Target, a Streptomyces protein of the lipocalin/fatty-acid binding family: MAEDIPHLIGKFELTSPEHYDAYLGAVGMGLAQRSLAVSAAPVDEFTATATGYRLRVRTALRTIIQEFELGVGFGWKNEAELDAKTTFTGSGDQGLVEVDLLDGGGAITVLWTPAPQGMTKVFSFGGATFTCAYKRIG

Starting binder, a nanobody (VHH): QVQLQESGGGLVQPGGSLRLSCAASGDTSSIELMGWYRQSPGKQRELVATIDSGGGTRHVYSVKGRFTISRENAKNAWYLQMNSLKPEDTGVYYCHAIDDSDEDSWGQGTQVTVSS

Modelled complex:
């Protein structure tokens, strides 16, 4: 179902830290913070909640937790300290689309795509794309 | 187990301010997300704001620019500064935490009434 992301429920560990580092740099995160964020394989975890989903992104720098309903926007300050309006929408068996409309202009788009033993996140910002591979660890 | 206790609610005129406090006890080192929800009369409980372990914040759009969540790790506490209050902000405000095992903890609620 387009409103359900069963193939993304679980834990995923980043296996392409250089691509994630490149993305963080492109959105303005400083070198020291980027080095911490990628230094101990970041783990992304989705769980279902009573009203939607919970995304936990754990890195050596911090743990970010977001609770959301598909199609319902919210405001937050992202990992690069940019204020964003964010919406997650389901995309059939293509997974999940995240759109971050930045207060200063522009947008980040993240395509979360399930794979047999993991997932990918494709970040798009400023005409560039950054493909990050993850392996499923639970 | 984490126990949460709210304080700081009350009656205030439109345009006024309140500061809610949440004190946590128990296994507080396990807390990864701290936040506030509210329940208005006749409505479902809704998110107001959260703050994560890295200081990242999230909010519902109706409170953007008016409410600020903050934390004080040394006291195992977090706060909701509520400015420019409107009648539609009336409700029971609950502090909330998610620990590193994905377990939710809730306070008992504190009443906020914004009335002429």
């Amino acid at each position: 179902m387009a409103e359900d992301i069963p193939h993304l429920i679980g834990k995923f560990e980043l296996t392409s830290p250089e691509h994630y580092d490149a993305y963080l740099g492109a959105v303005g995160m400083g070198l020291a913070q980027r080095s911490l964020a990628v230094s101990a394989a970041p783990v992304d975890e989705f769980t279902a909640t009573a009203t939607g989903y919970r995304l936990r992104v754990r890195t050596a720098l911090r743990t970010i937790i977001q609770e959301f309903e598909l199609g319902v926007g919210f405001g937050w300050k992202n990992e690069a300290e940019l204020d964003a309006k964010t919406t997650f929408t389901g995309s059939g068996d293509q997974g999940l689309v995240e759109v971050d409309l930045l207060d200063g202009g522009g947008a980040i788009t993240v395509l979360w795509t399930p794979a047999p033993q993991g997932m990918t996140k494709v970040f798009s910002f400023g005409g560039a794309t950054f493909t990050c591979a993850y392996k499923r660890i639970g | 187990q984490v126990q949460l206790q709210e304080s700081g609610g009350g009656l205030v005129q439109p345009g006024g301010s309140l500061r809610l406090s949440c004190a946590a006890s128990g296994d507080t080192s396990s807390i990864e997300l701290m936040g506030w929800y509210r329940q208005s009369p006749g409505k479902q409980r809704e998110l107001v704001a959260t703050i994560d372990s890295g200081g990242g914040t999230r909010h519902v759009y109706s409170v953007k620019g008016r409410f600020t969540i903050s934390r004080e790790n040394a006291k195992n506490a977090w706060y909701l500064q509520m400015n420019s209050l409107k009648p539609e902000d009336t409700g029971v405000y609950y502090c909330h935490a998610i620990d590193d095992s994905d377990e939710d903890s809730w306070g008992q609620g504190t009443q906020v009434t914004v009335s002429s």

The site lies mostly on the target's beta strands. Its basic R54, R56 and R58 face acidic residues in the binder's CDR1 and CDR3. Beside them are target I65 and E67, and a strand from G73 to K77 pairs with the backbone of CDR2. Numbering runs sequentially along each chain, not by an antibody scheme.

All structures and binding changes here are computed predictions, not observations. Each mutant is compared with the parent sequence, meaning the best design so far.

## Mutant 1

After D102->L in CDR3, how well does this binder bind?

Prediction: Probably much less well. Binder D102 forms salt bridges with target R54 and R56 and a hydrogen bond with T47. Leucine's side chain can do neither, and the model finds no reliable way to dock the mutant.

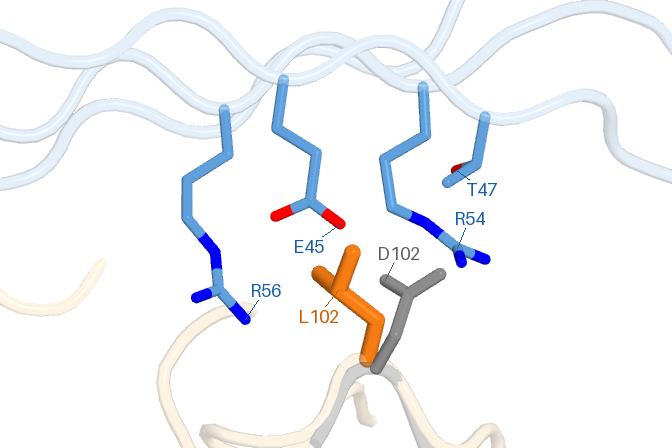
D102->L beside target E45, T47, R54 and R56, with the old side chain gray, the new one orange and target residues blue. Each close-up shows one of several predicted models, with close polar atoms joined by dashes; the description keeps to bonds found in a majority of the models.

## Mutant 2

What happens to binding with D52->W in CDR2 and D100->E in CDR3?

Prediction: It likely falls sharply. Binder D52 only grazes target I64, as D100 does target R58. The mutant's placement is uncertain, and losing such faint contacts does not explain why. Added bulk is one possibility.

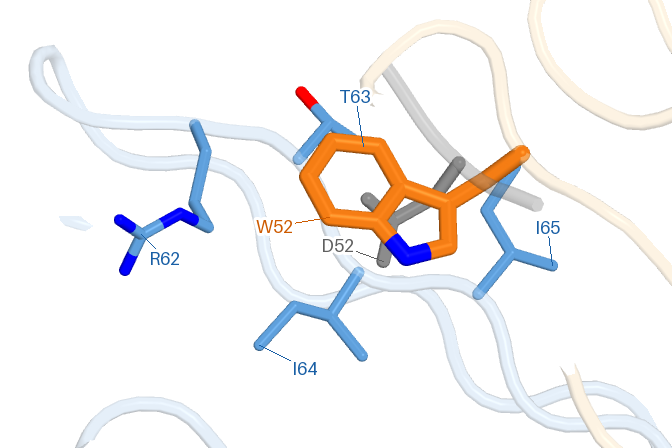
D52->W near target R62, T63, I64 and I65.

## Mutant 3

Does D102->S improve affinity for the target?

Prediction: No, the expected affinity drops steeply. No dependable complex emerges. Serine is polar, but perhaps too short to span target T47, R54 and R56 as aspartate does.

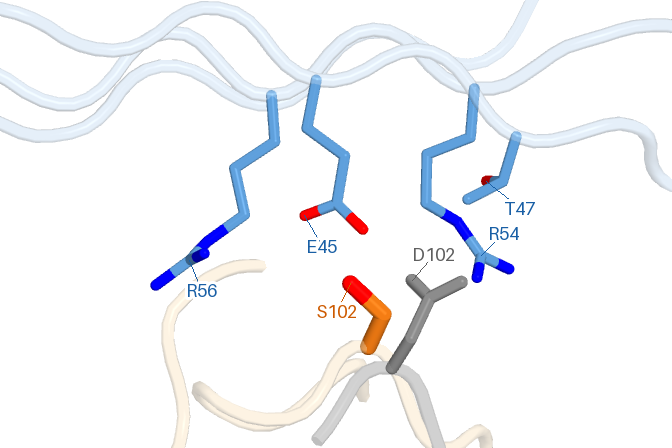
D102->S with target E45, T47, R54 and R56.

## Mutant 4

Is L33->F in CDR1 an upgrade or a downgrade?

Prediction: A large downgrade in modelled binding. Binder L33 rests against target I65. Phenylalanine is also hydrophobic, yet the mutant has no settled binding position, suggesting that its rigid ring fits this spot poorly.

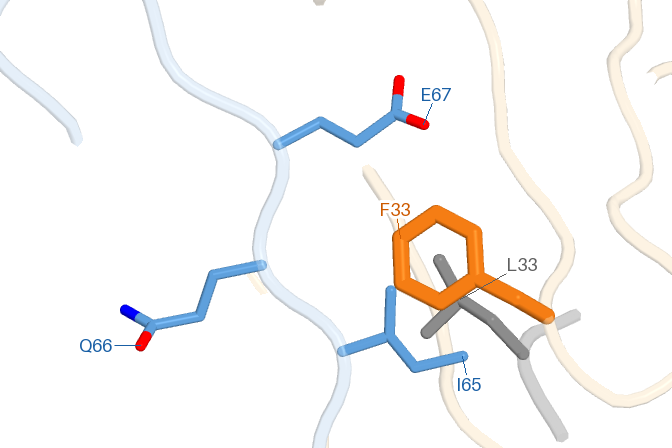
L33->F beside target I65, Q66 and E67.

## Mutant 5

In which direction does binding move with D52->Y and D102->A?

Prediction: Likely far downward. The model cannot place this mutant with confidence. Alanine removes the group that engages target T47, R54 and R56, which may be enough, though tyrosine at binder position 52 could contribute.

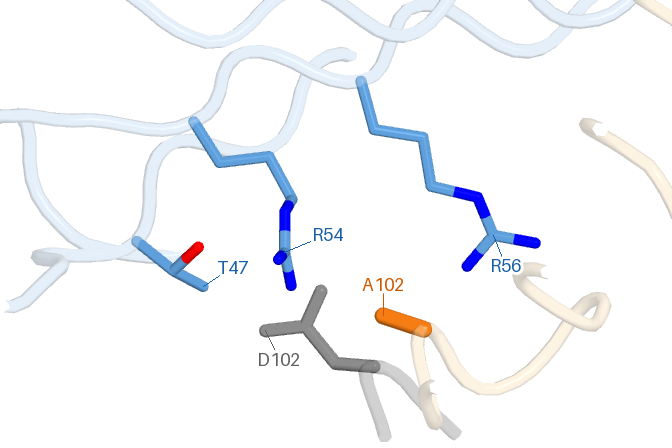
D102->A near target T47, R54 and R56.

## Mutant 6

Would swapping the parent sequence for the CDR2 mutant H59->N improve our hit?

Prediction: No, a setback is expected. Binder H59 pairs backbone to backbone with target G75. Asparagine retains those backbone atoms, so that contact does not explain why the docking becomes uncertain.

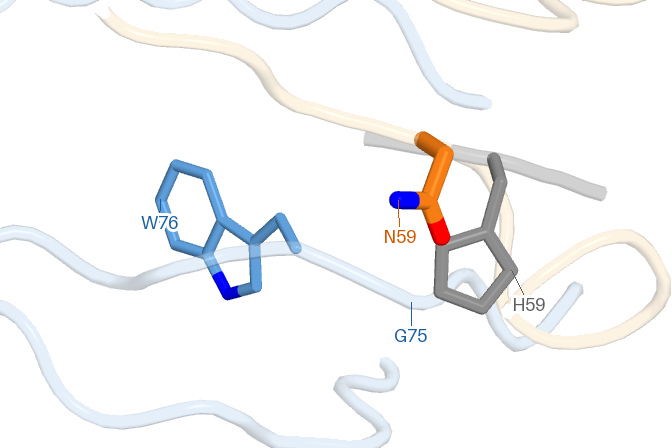
H59->N next to target G75 and W76.

## Mutant 7

After R58->F in CDR2 and D102->N, how well does this binder bind?

Prediction: Probably far less well. In the parent sequence, binder R58 lies against target F74 and W76, and D102 pairs with target R54 and R56. Both charges disappear, and no convincing complex results. This mutant alone cannot tell us which substitution matters.

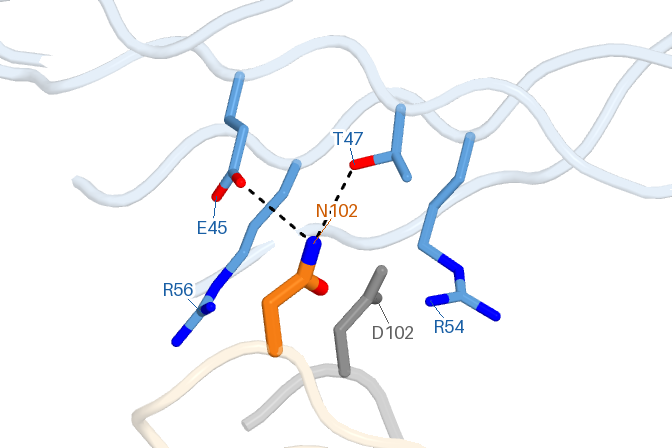
D102->N with target E45, T47, R54 and R56.

## Mutant 8

What happens to binding with H59->Q?

Prediction: It likely drops a long way. As with asparagine, the model has no firm placement. Histidine's ring may help hold the binder's backbone against target G75, but the contacts do not show this.

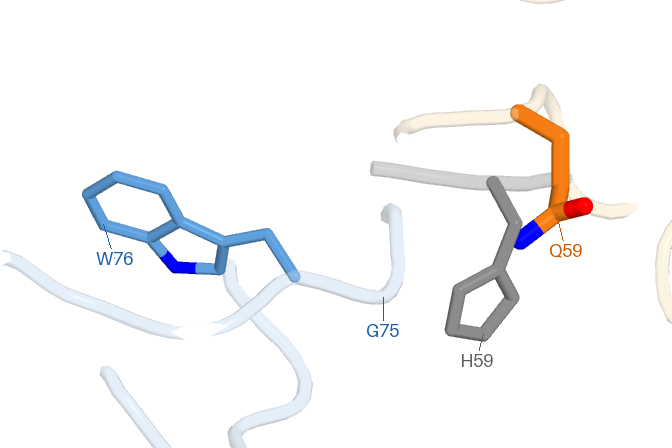
H59->Q beside target G75 and W76.

## Mutant 9

Does D52->G improve affinity?

Prediction: No, the computed affinity is about steady. The marginal contact with target I64 disappears, as does binder Y61's packing against target G73. The aspartate seems dispensable, but the parent sequence stays unchanged.

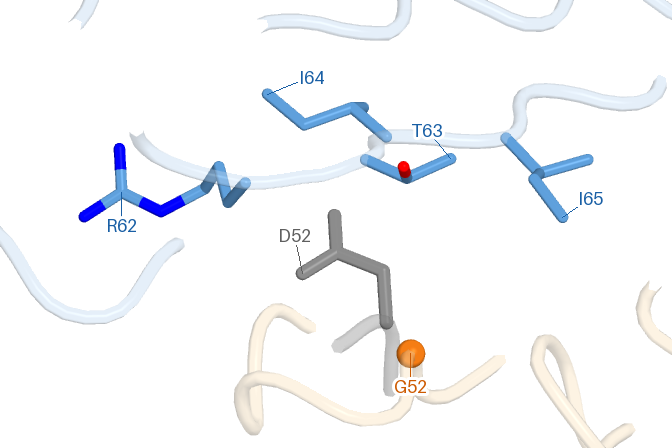
D52->G near target R62, T63, I64 and I65.

## Mutant 10

Is D102->N on its own an upgrade or a downgrade?

Prediction: A large upgrade in modelled binding. The salt bridges give way to hydrogen bonds with target R54 and R56, the bond to T47 stays, and one to E45 appears. The backbone of N102 also bonds to R54, and binder R45 now touches target T51.

An amide both donates and accepts hydrogen bonds, so it plausibly suits this mixed patch better than a carboxylate, which target E45 would repel. The result also points to R58->F as the liability in mutant 7. D102->N joins the parent sequence.

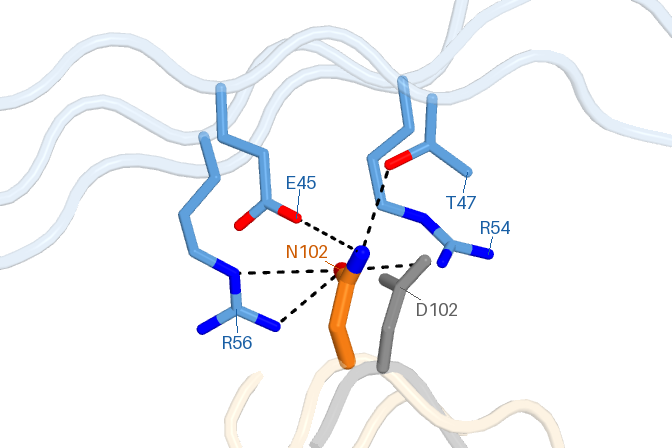
D102->N among target E45, T47, R54 and R56.

## Mutant 11

In which direction does binding move with N102->Y?

Prediction: Likely steeply downward. The model loses any clear docking arrangement. Tyrosine's bulky ring and lone hydroxyl probably cannot reproduce asparagine's network with target E45, T47, R54 and R56.

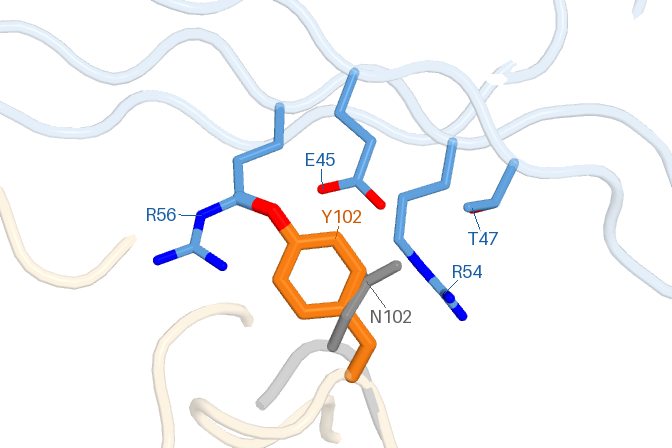
N102->Y with target E45, T47, R54 and R56.

## Mutant 12

Would adopting G56->D in CDR2 and I98->V in CDR3 improve our hit?

Prediction: Yes, an improvement is expected. Binder G56 only skims target K77, N78 and E79, whereas D56 forms a salt bridge with R62 and leans on N78. The smaller V98 keeps target R54 but lets go of I65 and E67, while binder L33 picks up E67. Either substitution could be responsible, and both are carried forward.

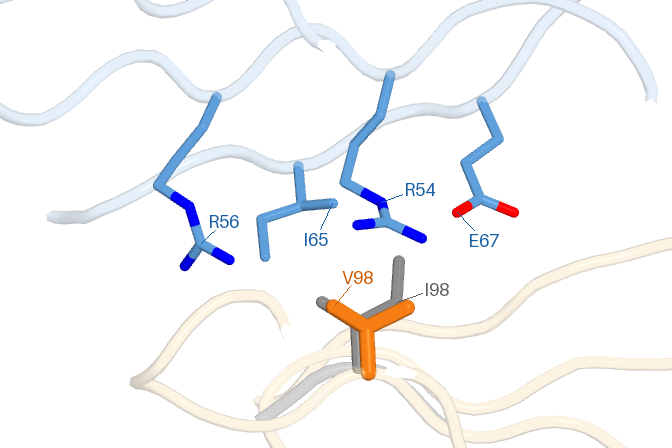
I98->V near target R54, R56, I65 and E67.

## Mutant 13

After D52->Q, G54->L, R58->F and D100->G, how well does this binder bind?

Prediction: Probably less well. Binder Q52 gains contact with target I64 and I65, including a hydrogen bond to the I65 backbone, and L54 meets target R62. G100 stays peripheral. F58 still sits against target Q66, F74 and W76 but lacks arginine's hydrogen bond to Q66. That loss may outweigh the gains, though the substitutions cannot be separated here.

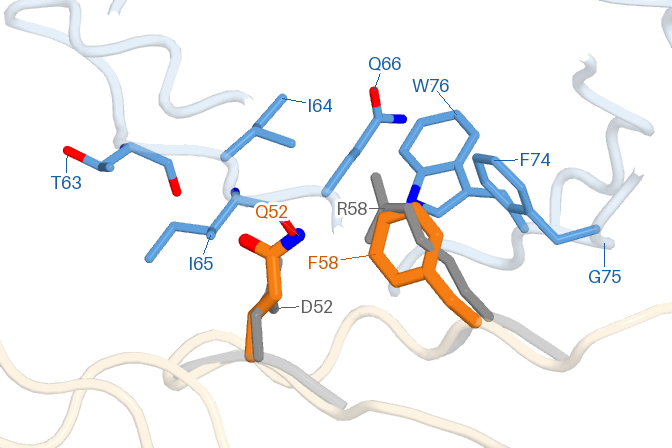
R58->F and D52->Q with target I64, I65, Q66, F74 and W76.

## Mutant 14

What happens to binding with E32->D in CDR1, G54->E, R58->S and N102->Q?

Prediction: It likely goes down sharply. Binder D32 keeps the contacts with target R56 and I65, and E54 finds no lasting partner. Q102 still hydrogen-bonds to the polar patch but loses its backbone bond to target R54. S58 bonds to target Q66 and the G75 backbone, but no longer covers F74 and W76.

Binder V60 gains target V72, while binder R45, D56 and T57 lose T51, N78 and the K77 backbone pairing, respectively. A loosened CDR2 is a plausible cause.

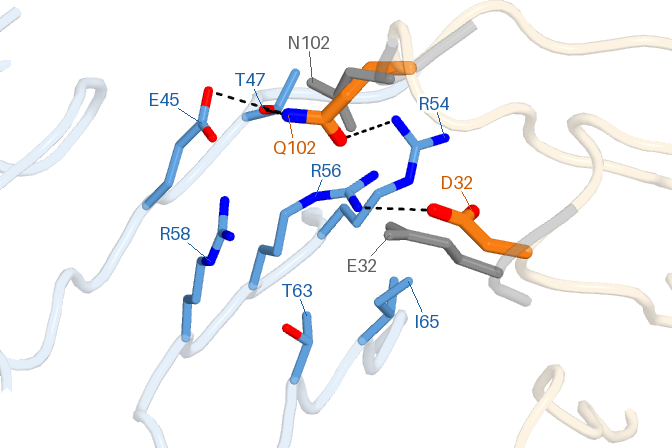
N102->Q and E32->D with target E45, T47, R54, R56 and I65.

## Mutant 15

Do E32->R and D99->Q in CDR3 improve affinity?

Prediction: No, the expected affinity falls heavily, and the binding position becomes unclear. Binder E32 forms a salt bridge with target R56, so arginine would bring like charges together. That is the likelier culprit, since binder D99 bonds to R56 through its backbone, but neither substitution is tested alone.

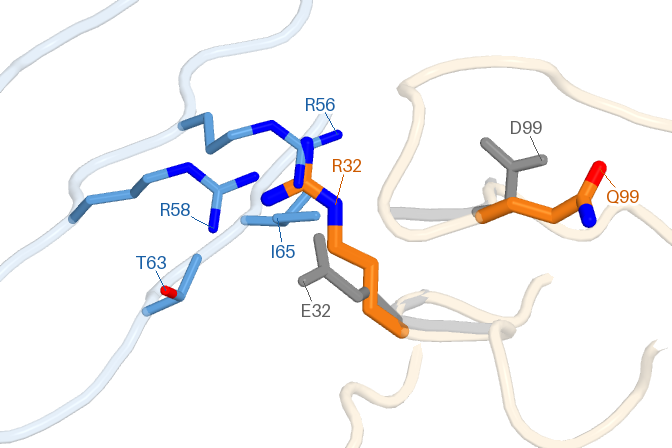
E32->R and D99->Q, laid onto the parent sequence's pose, near target R56, R58, T63 and I65.

## Mutant 16

Is L33->R with G54->A an upgrade or a downgrade?

Prediction: A large downgrade in modelled binding. Binder R33 keeps target I65 and E67, and adds Q66 and a hydrogen bond to the I65 backbone. A54, like the glycine, hardly reaches the target. The contacts do not explain the drop, although, as with phenylalanine, a side chain larger than leucine may be awkward at position 33.

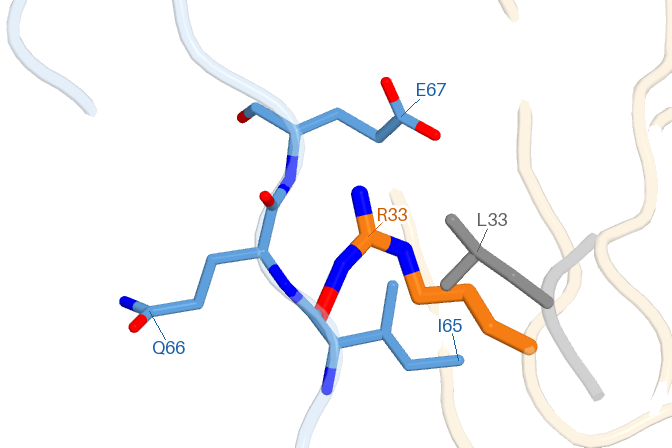
L33->R beside target I65, Q66 and E67.

## Mutant 17

In which direction does binding move with E32->D, D56->Q, T57->G and D99->F?

Prediction: Likely upward. Binder Q56 trades target R62 and N78 for packing on W76 and a hydrogen bond to the K77 backbone, just as G57 gives up threonine's backbone pairing with K77. D32 keeps the salt bridge to target R56 but leaves I65, and F99 keeps the backbone bond to R56.

Elsewhere, binder V60 and V98 gain target V72 and I65, the backbone of D100 bonds to target R58, and binder R58 leaves W76. Binder D104 is no longer close to the like-charged target E67, which may help. No single substitution can take the credit, and all are kept.

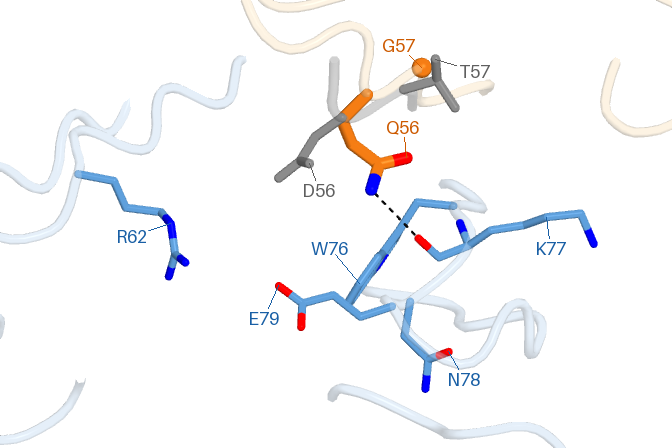
D56->Q and T57->G with target R62, W76, K77, N78 and E79.

## The resulting design

Mutant 17 is the best overall, with a confidently modelled interface and predicted binding far better than at the start. It carries E32->D, G56->Q, T57->G, I98->V, D99->F and D102->N.

Final sequence: QVQLQESGGGLVQPGGSLRLSCAASGDTSSIDLMGWYRQSPGKQRELVATIDSGGQGRHVYSVKGRFTISRENAKNAWYLQMNSLKPEDTGVYYCHAVFDSNEDSWGQGTQVTVSS

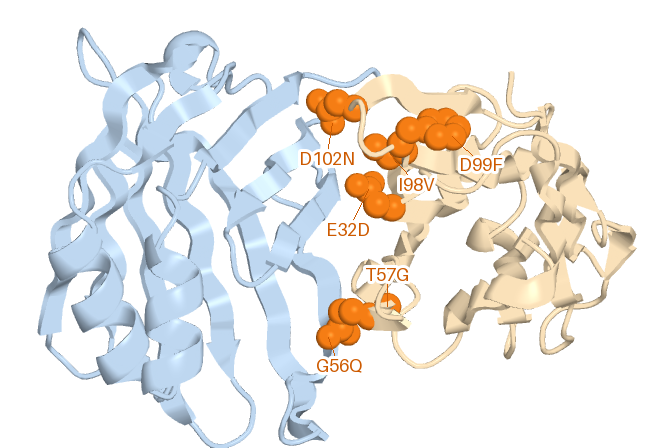
The final complex, with the target pale blue, the binder pale orange and side chains that differ from the start as orange spheres.

## What this target wants

The predictions favor asparagine at binder position 102, where a compact amide can link target E45, T47, R54 and R56. They disfavor leucine, serine and tyrosine there. Around it, the best design keeps acids at positions 32 and 104, facing target R56 and R54, while positions 99 and 100 bond to target arginines through their backbones.

Against target I65, the predictions favor leucine at binder position 33, accompanied by valine at 98. Along the target's G73 to K77 stretch, they favor keeping binder R58, whose long side chain can both pack and hydrogen-bond, and H59, which pairs with G75. Glutamine at 56 reaches target W76 and K77, though its own contribution is not isolated. Framework Y37 and Y61, never varied, engage target E67 and G73 to G75, respectively.

Avoid amides at binder position 59 and phenylalanine at 33. On the weaker evidence of combined substitutions, also avoid arginine at 32 or 33, aromatics at 52 and replacing binder R58. Extra contacts alone do not ensure better predicted binding.